# Nanobody changes at the SycN interface

The target is the bacterial type III secretion chaperone SycN.

Target sequence: MLQDTIAAFARRMGMTGFVPSAGGLAAFDIDGVGRLYVEPSDDTLLVYLARAVPAHETHLPRRLLDLSHYRHAWPLPLQGGMHGGQAVVLTRLDGRTATAVDVENAAVLLAGVLDRATAPGEGA

Starting nanobody, numbered sequentially rather than by antibody convention: DVQLVESGGGLVQAGGSLRLSCAASGFTFSSDLSYWGRQAPGKGREWVSGIFTRNGDTYYADSVKGRFTISRDNAKNTLYLQMNNLKPEDTALYYCARYVAGKGLRAYWGQGTQVTVSS

In silico complex, binder last:
Amino acid sequence: MLQDTIAAFARRMGMTGFVPSAGGLAAFDIDGVGRLYVEPSDDTLLVYLARAVPAHETHLPRRLLDLSHYRHAWPLPLQGGMHGGQAVVLTRLDGRTATAVDVENAAVLLAGVLDRATAPGEGA
Amino acid sequence: DVQLVESGGGLVQAGGSLRLSCAASGFTFSSDLSYWGRQAPGKGREWVSGIFTRNGDTYYADSVKGRFTISRDNAKNTLYLQMNNLKPEDTALYYCARYVAGKGLRAYWGQGTQVTVSS
Repeated sequence: MLQDTIAAFARRMGMTGFVPSAGGLAAFDIDGVGRLYVEPSDDTLLVYLARAVPAHETHLPRRLLDLSHYRHAWPLPLQGGMHGGQAVVLTRLDGRTATAVDVENAAVLLAGVLDRATAPGEGA
Repeated sequence: DVQLVESGGGLVQAGGSLRLSCAASGFTFSSDLSYWGRQAPGKGREWVSGIFTRNGDTYYADSVKGRFTISRDNAKNTLYLQMNNLKPEDTALYYCARYVAGKGLRAYWGQGTQVTVSS
């Protein structure tokens, strides 16, 4: 079930012959956006997006925390933070019911939230 | 190739209104996220408002809630930002962005349209 959803999502991303890494993790480099990860964990699909940010973005950790707050009424619960010089946003999907379209919608949401946190311009 | 072209900017007095447009070619807004950002002179970029085309959900920066309305017209492949009760601090270059999924996730940005609000 979880592996079928990840494979179906990979096909929507334009990948044929996709093979997940050990543990079922799938990773996708998306030009101008960042690196998207889809990872099974028990009955959950973790979907998270990481983007390298300038080291001098001293306010970014606070913005990520603030944007992850449920007051924004995002379609999915978010967690945001910094990891190794990267801005990361994460959501969780119910692995029993999530479809490839649900993963796609999550990825679009995470990208939009990262853009809001970093406010990227052309070619950022 | 895909192009996003903004229009509708200009000079307006405080309290006035403008409607920005972002016309897209080479794709539609029917399945993706679209948003407006802005950059004021000498300041960093600021995200303004977004819309998920799939479910129609809209989002606004706190500074514009209640004054700005994002919308779309799929037949014209165009994203709109209605800006009411404009303030001098709304002065900026306004640009649109769009995420397109289904054959990879792609991001596109326009060049921007200038909005200047005089006091």

All structures and binding effects here are computed predictions, which only experiments could confirm.

## Design 1: Leu33→Thr

Problem: What does Leu33→Thr do in the binder's CDR1?

Solution: It is expected to hurt badly. Leu33 rests against target Gly112, whereas the threonine variant has no reliably predicted pose. Glycine leaves the helix surface exposed, and a shorter, more polar side chain probably covers it poorly.

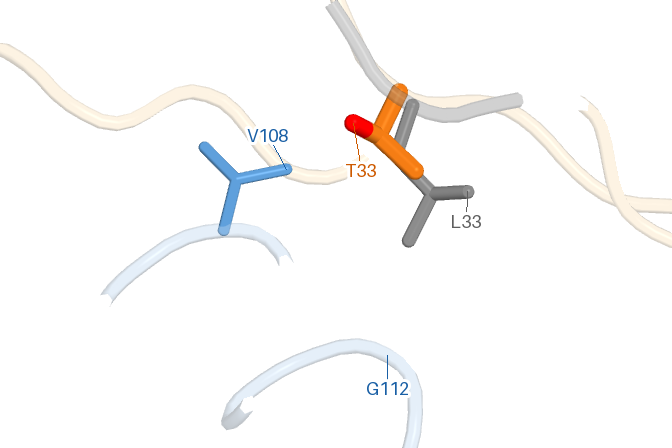
Leu33→Thr overlaid on the earlier pose, with the old side chain gray, the new one orange, and target Val108 and Gly112 blue. The close-ups each come from a single predicted structure, whose polar contacts are dashed; the text follows the consensus of the predictions, so the two can differ.

## Design 2: Asp32→Lys and Phe52→Tyr

Problem: How do Asp32→Lys in CDR1 and Phe52→Tyr in CDR2 fare together?

Solution: The modelled interface improves, making this the incumbent, or best design so far. Asp32 has no stable partner, but Lys32 lies against target Glu104 and Val108 and hydrogen-bonds to Asn105. A positive charge plausibly suits the nearby glutamate better. Tyr52 retains phenylalanine's packing with target Pro75 and Leu109 and adds a hydrogen bond to the Asn105 backbone. Binder Tyr99 loses target Val33. Either change could account for the gain.

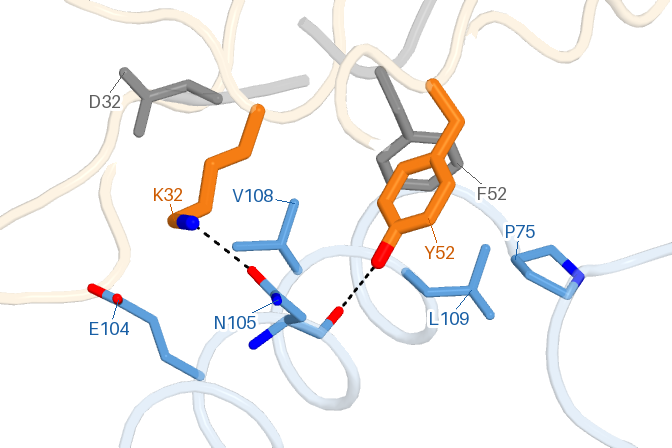
Asp32→Lys and Phe52→Tyr with target Pro75, Glu104, Asn105, Val108 and Leu109.

## Design 3: Leu33→Gly and Lys103→Ser

Problem: What follows from pairing Leu33→Gly with Lys103→Ser in CDR3?

Solution: The modelled interface deteriorates sharply, and the incumbent stays. Leu33 covers target Val108 and Gly112, while Lys103 only grazes target Arg12. The variant cannot be placed with confidence. Losing leucine's hydrophobic bulk is the likelier cause, though the pair does not isolate it.

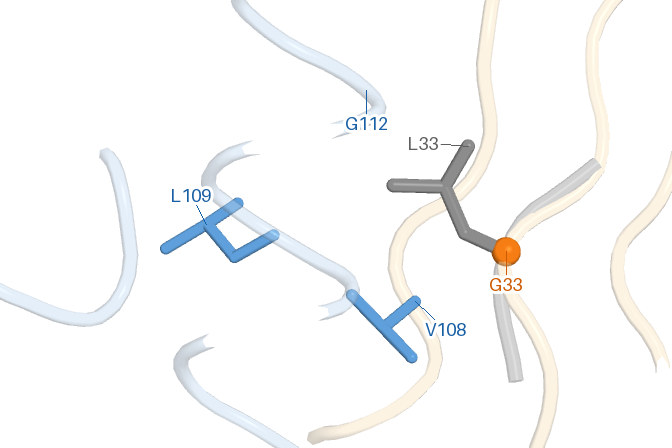
Leu33→Gly overlaid on the earlier pose, with target Val108, Leu109 and Gly112.

## Design 4: Lys32→Ala

Problem: How does Lys32→Ala affect the incumbent?

Solution: It is expected to hurt greatly and is dropped. No dependable pose emerges. Alanine cannot reproduce lysine's hydrogen bond to target Asn105 or its reach across Glu104 and Val108, suggesting that lysine offers more than the absence of aspartate's charge.

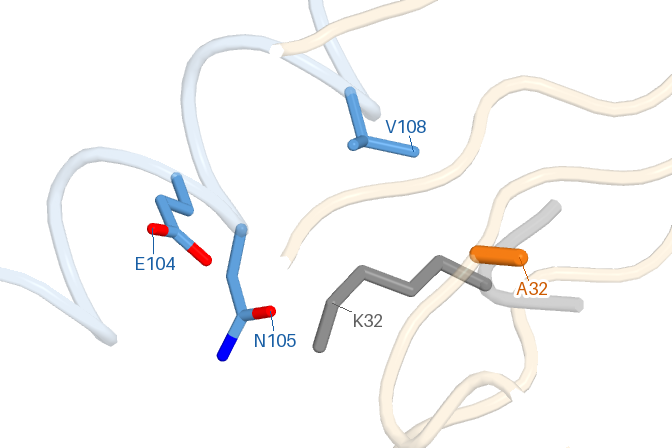
Lys32→Ala with target Glu104, Asn105 and Val108.

## Design 5: Lys103→Asn

Problem: What is the effect of Lys103→Asn in CDR3?

Solution: Predicted binding is about the same, so Lys103 stays. Both residues merely brush target Arg12, which may explain the tolerance. Binder Tyr99 gains target Val33 and binder Leu105 gains target Met13, without evident benefit.

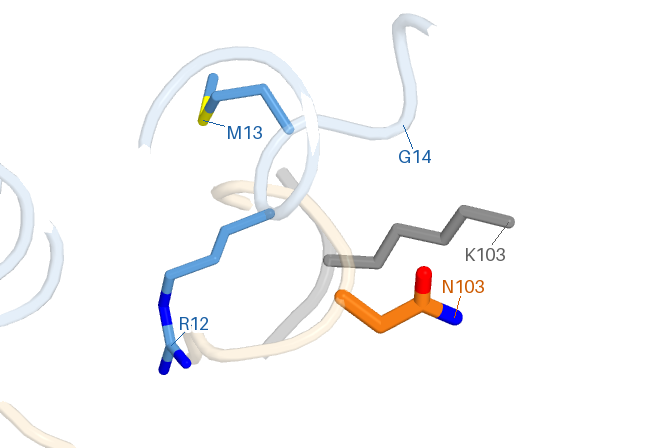
Lys103→Asn with target Arg12, Met13 and Gly14.

## Design 6: Tyr59→Val and Leu105→Tyr

Problem: What happens with Tyr59→Val in CDR2 plus Leu105→Tyr in CDR3?

Solution: The pair is expected to hurt severely, and neither is kept. In the incumbent, Tyr59 meets target Trp74, and Leu105 nestles among target Ile30, Val33, Ala107 and Val108. The variant's placement is uncertain. Valine may offer the tryptophan too little surface, tyrosine may crowd the aliphatic patch, or both.

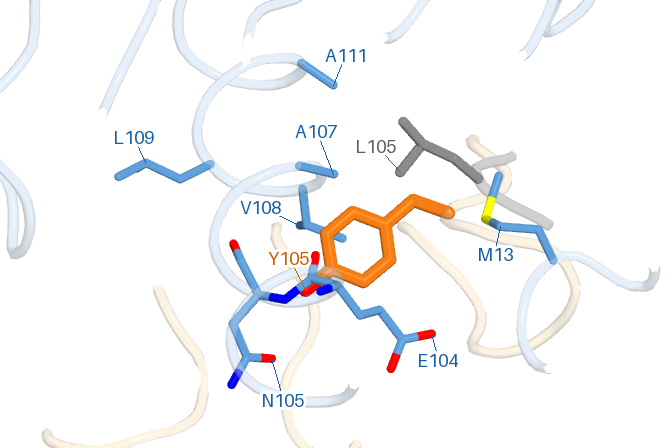
Leu105→Tyr overlaid on the earlier pose, with target Met13, Ala107, Val108 and Ala111.

## Design 7: Arg54→Pro

Problem: How does Arg54→Pro in CDR2 fare?

Solution: It is expected to help and joins the incumbent. Arginine hardly reaches target Asn105, whereas proline sits against it, and binder Tyr99 recovers target Val33. Proline's compact ring may fit the helix surface while stiffening the loop.

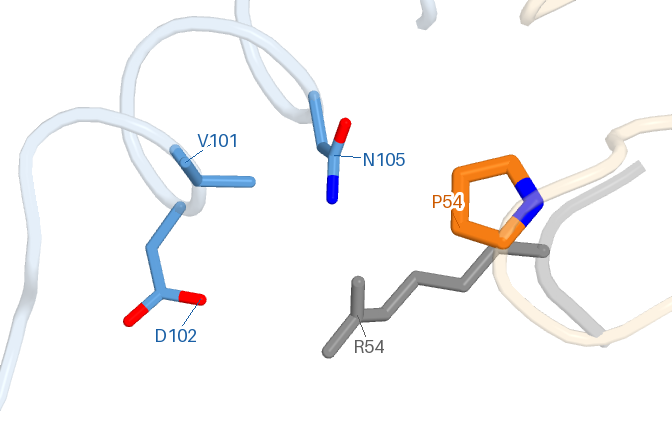
Arg54→Pro with target Val101, Asp102 and Asn105.

## Design 8: Gly104→Val

Problem: What does Gly104→Val do in CDR3?

Solution: The modelled interface deteriorates greatly, so glycine stays. Its backbone hydrogen bond with the backbone of target Arg12 gives way to a glancing contact with Met13. New packing elsewhere, including binder Tyr99 against target Val108, does not compensate. Valine branches close to the backbone and may strain this loop.

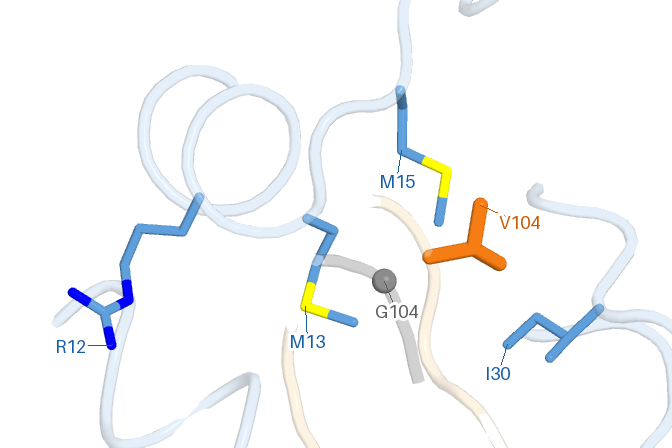
Gly104→Val with target Arg12, Met13, Met15 and Ile30.

## Design 9: Lys32→His and Leu33→Val

Problem: What comes of combining Lys32→His and Leu33→Val?

Solution: Together they are expected to hurt and are set aside. Lys32 now forms a salt bridge with target Glu104 besides its hydrogen bond to Asn105, and histidine makes neither. Val33 contacts target Val108 instead of Gly112, and binder Pro54 loses target Asn105. Both replacements may lack the necessary reach.

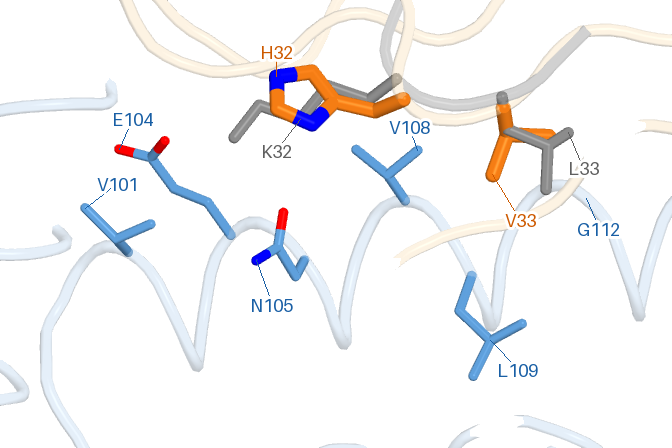
Lys32→His and Leu33→Val with target Glu104, Asn105, Val108 and Gly112.

## Design 10: Lys103→Tyr and Gly104→Glu

Problem: How does the interface respond to Lys103→Tyr with Gly104→Glu?

Solution: The modelled interface holds about level, and the incumbent stands. Tyr103 trades a faint contact with target Arg12 for packing against Gly14. Glu104 loses glycine's backbone hydrogen bond and only skims target Arg12 and Met13. Either tyrosine compensates, or losing that bond is not the main reason valine fares poorly.

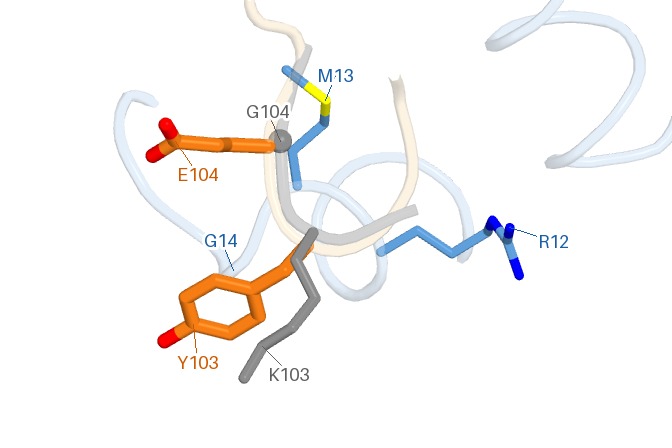
Lys103→Tyr and Gly104→Glu with target Arg12, Met13 and Gly14.

## Design 11: Tyr59→Trp

Problem: What results from Tyr59→Trp in CDR2?

Solution: It is expected to hurt substantially, so tyrosine remains. Tryptophan keeps the contact with target Trp74 and adds Pro75. The contacts do not explain this result.

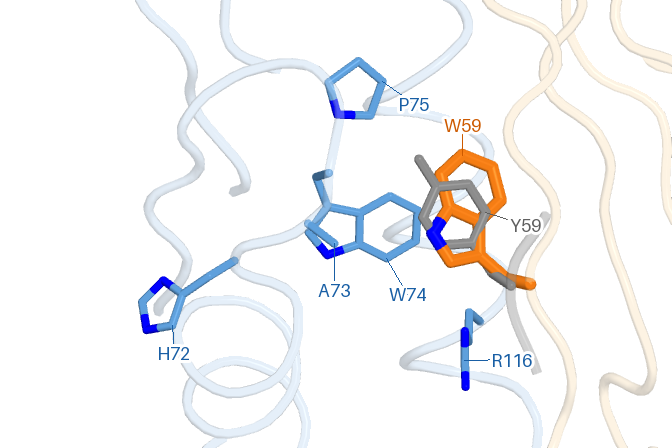
Tyr59→Trp with target Trp74, Pro75 and Arg116.

## Design 12: Tyr99→Phe

Problem: What happens when Tyr99→Phe removes a hydroxyl from CDR3?

Solution: The modelled interface deteriorates severely, and the change is discarded. Tyr99 lies against target Val33, Ala111 and Asp115, hydrogen-bonding to the last. Phenylalanine yields no trustworthy pose despite keeping the ring, suggesting that this bond anchors the loop.

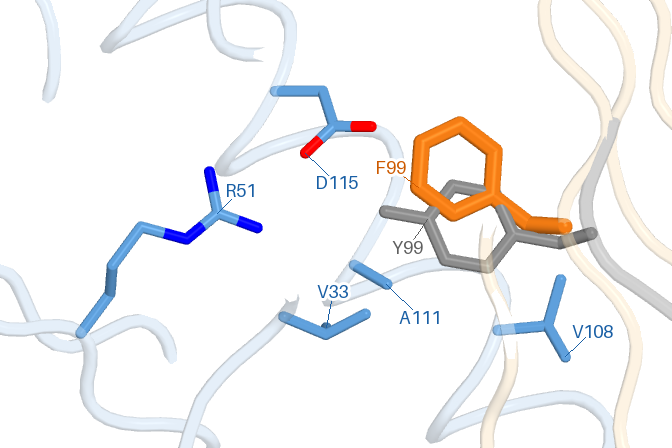
Tyr99→Phe overlaid on the earlier pose, with target Val33, Ala111 and Asp115.

## Design 13: Lys32→Ala and Tyr59→Ile

Problem: How do Lys32→Ala and Tyr59→Ile fare together?

Solution: They are expected to hurt badly, and neither carries forward. Ala32 touches target Asn105 and Val108 but lacks lysine's salt bridge and hydrogen bond. Ile59 still meets target Trp74. Despite some new packing elsewhere, binder Leu33, Tyr99 and Ala101 lose target Gly112, Val33 and Glu104, respectively. The result echoes Lys32→Ala alone, though isoleucine may contribute.

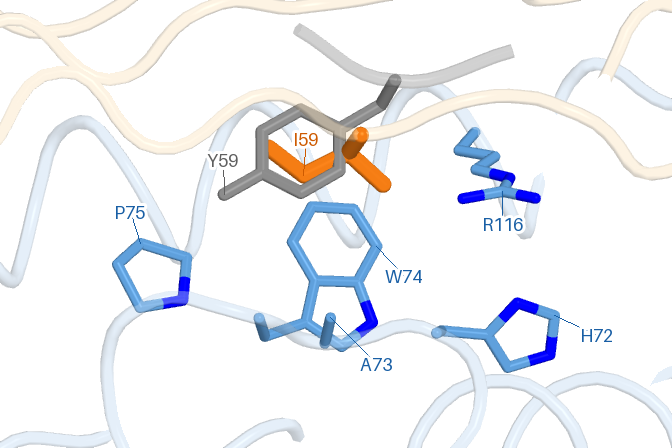
Tyr59→Ile with target Trp74, Pro75 and Arg116.

## Design 14: Ala107→Arg

Problem: What does Ala107→Arg do in the binder's CDR3?

Solution: The modelled interface improves, giving a new incumbent. Alanine scarcely reaches target Val33. Arginine lies against it, hydrogen-bonds to the target's Gly32 backbone and forms a salt bridge with Asp115. These gains apparently outweigh the nearby positive charge of target Arg51. Binder framework residues Arg45 and Trp109 also pick up target Gly121 and Pro120, respectively.

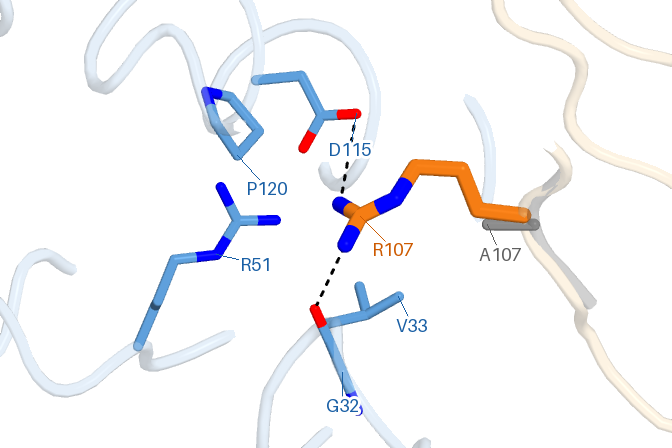
Ala107→Arg with target Gly32, Val33, Arg51 and Asp115.

## Design 15: Gly102→Gln

Problem: What is the effect of Gly102→Gln in CDR3?

Solution: Little difference is predicted, and glycine is retained. Its backbone hydrogen bond to target Glu104 disappears, glutamine finds no lasting partner, and binder Leu105 loses target Met13 and Ala107. Why these losses cost so little is unclear.

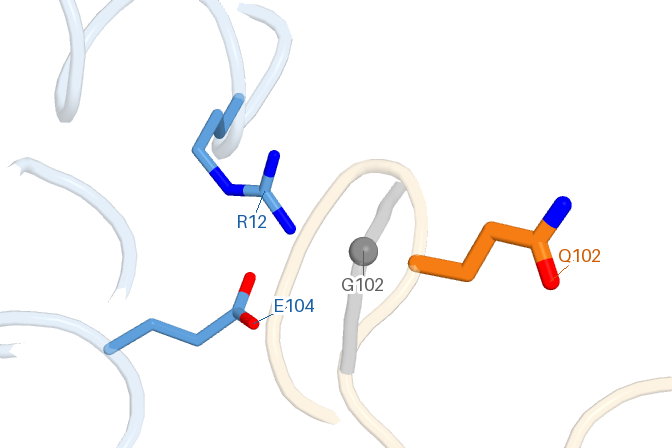
Gly102→Gln with target Arg12 and Glu104.

## Design 16: Tyr59→Ile

Problem: How does Tyr59→Ile fare alone?

Solution: The modelled interface deteriorates, so the incumbent stays. Contact with target Trp74 survives, but binder Tyr60 loses its backbone hydrogen bond to target Arg116, binder Asp62 its salt bridge with target Arg71, and binder Leu33 its contact with target Gly112. Tyrosine's shape may position the surrounding interface.

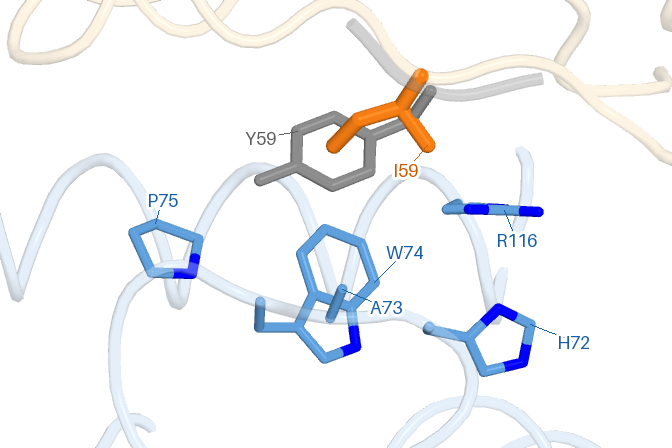
Tyr59→Ile with target His72, Trp74 and Arg116.

## Design 17: Asn55→Gln

Problem: What follows from Asn55→Gln in CDR2?

Solution: It is expected neither to help nor to hurt appreciably, and is not adopted. A marginal contact with target Pro75 vanishes. Binder Tyr52 shifts from target Pro75 and Asn105 to Trp74 and Gly112, exchanging one hydrogen bond to the backbone for another, while binder Pro54 leaves target Asn105. These shifts may roughly cancel.

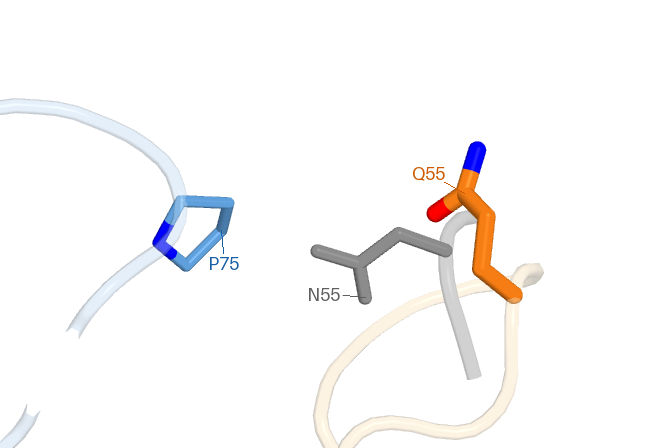
Asn55→Gln with target Pro75.

## Design 18: Lys103→Asn

Problem: What does Lys103→Asn do with binder Pro54 and Arg107 present?

Solution: The modelled interface is essentially unchanged, and lysine stays. Either residue only grazes target Arg12, so charge here seems to matter little.

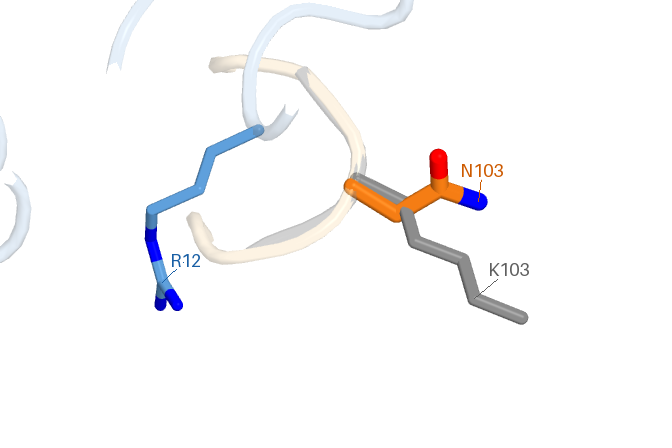
Lys103→Asn with target Arg12.

## Asp32→Lys, Phe52→Tyr, Arg54→Pro and Ala107→Arg together

The best design carries these changes. Its interface is confidently modelled, and it is predicted to bind far better than the starting nanobody.

Final sequence: DVQLVESGGGLVQAGGSLRLSCAASGFTFSSKLSYWGRQAPGKGREWVSGIYTPNGDTYYADSVKGRFTISRDNAKNTLYLQMNNLKPEDTALYYCARYVAGKGLRRYWGQGTQVTVSS

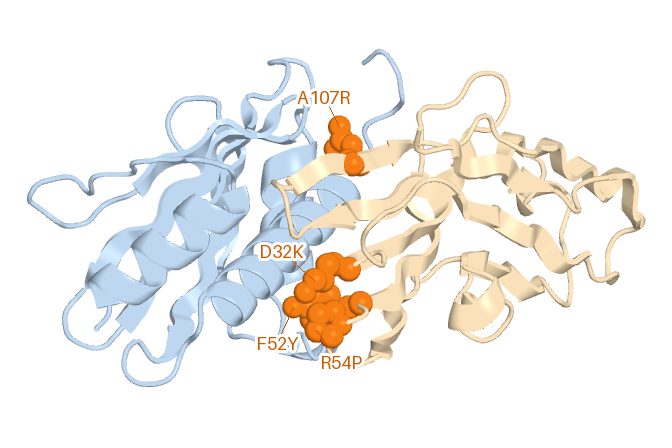
The final complex, with SycN pale blue, the binder pale orange and side chains that differ from the start as orange spheres.

The predictions favor a binder that matches the target helix from Glu104 to Arg116 with both packing and polar partners. That means a long, positive Lys32 near target Glu104 and Asn105, a hydrophobic Leu33 over target Val108 and Gly112, and both Tyr99's hydroxyl and Arg107's charge at target Asp115. In CDR2, they favor compact Pro54 against target Asn105 and Tyr59 beside target Trp74. Binder Tyr52 and the aliphatic Leu105 also appear well suited, though neither is tested alone.

The predictions disfavor shortening binder residues 32 or 33, removing Tyr99's hydroxyl, replacing Tyr59 with a larger ring or a branched aliphatic group, and putting valine at 104. Binder positions 55, 102 and 103 tolerate the polar replacements tried singly, with no expected gain.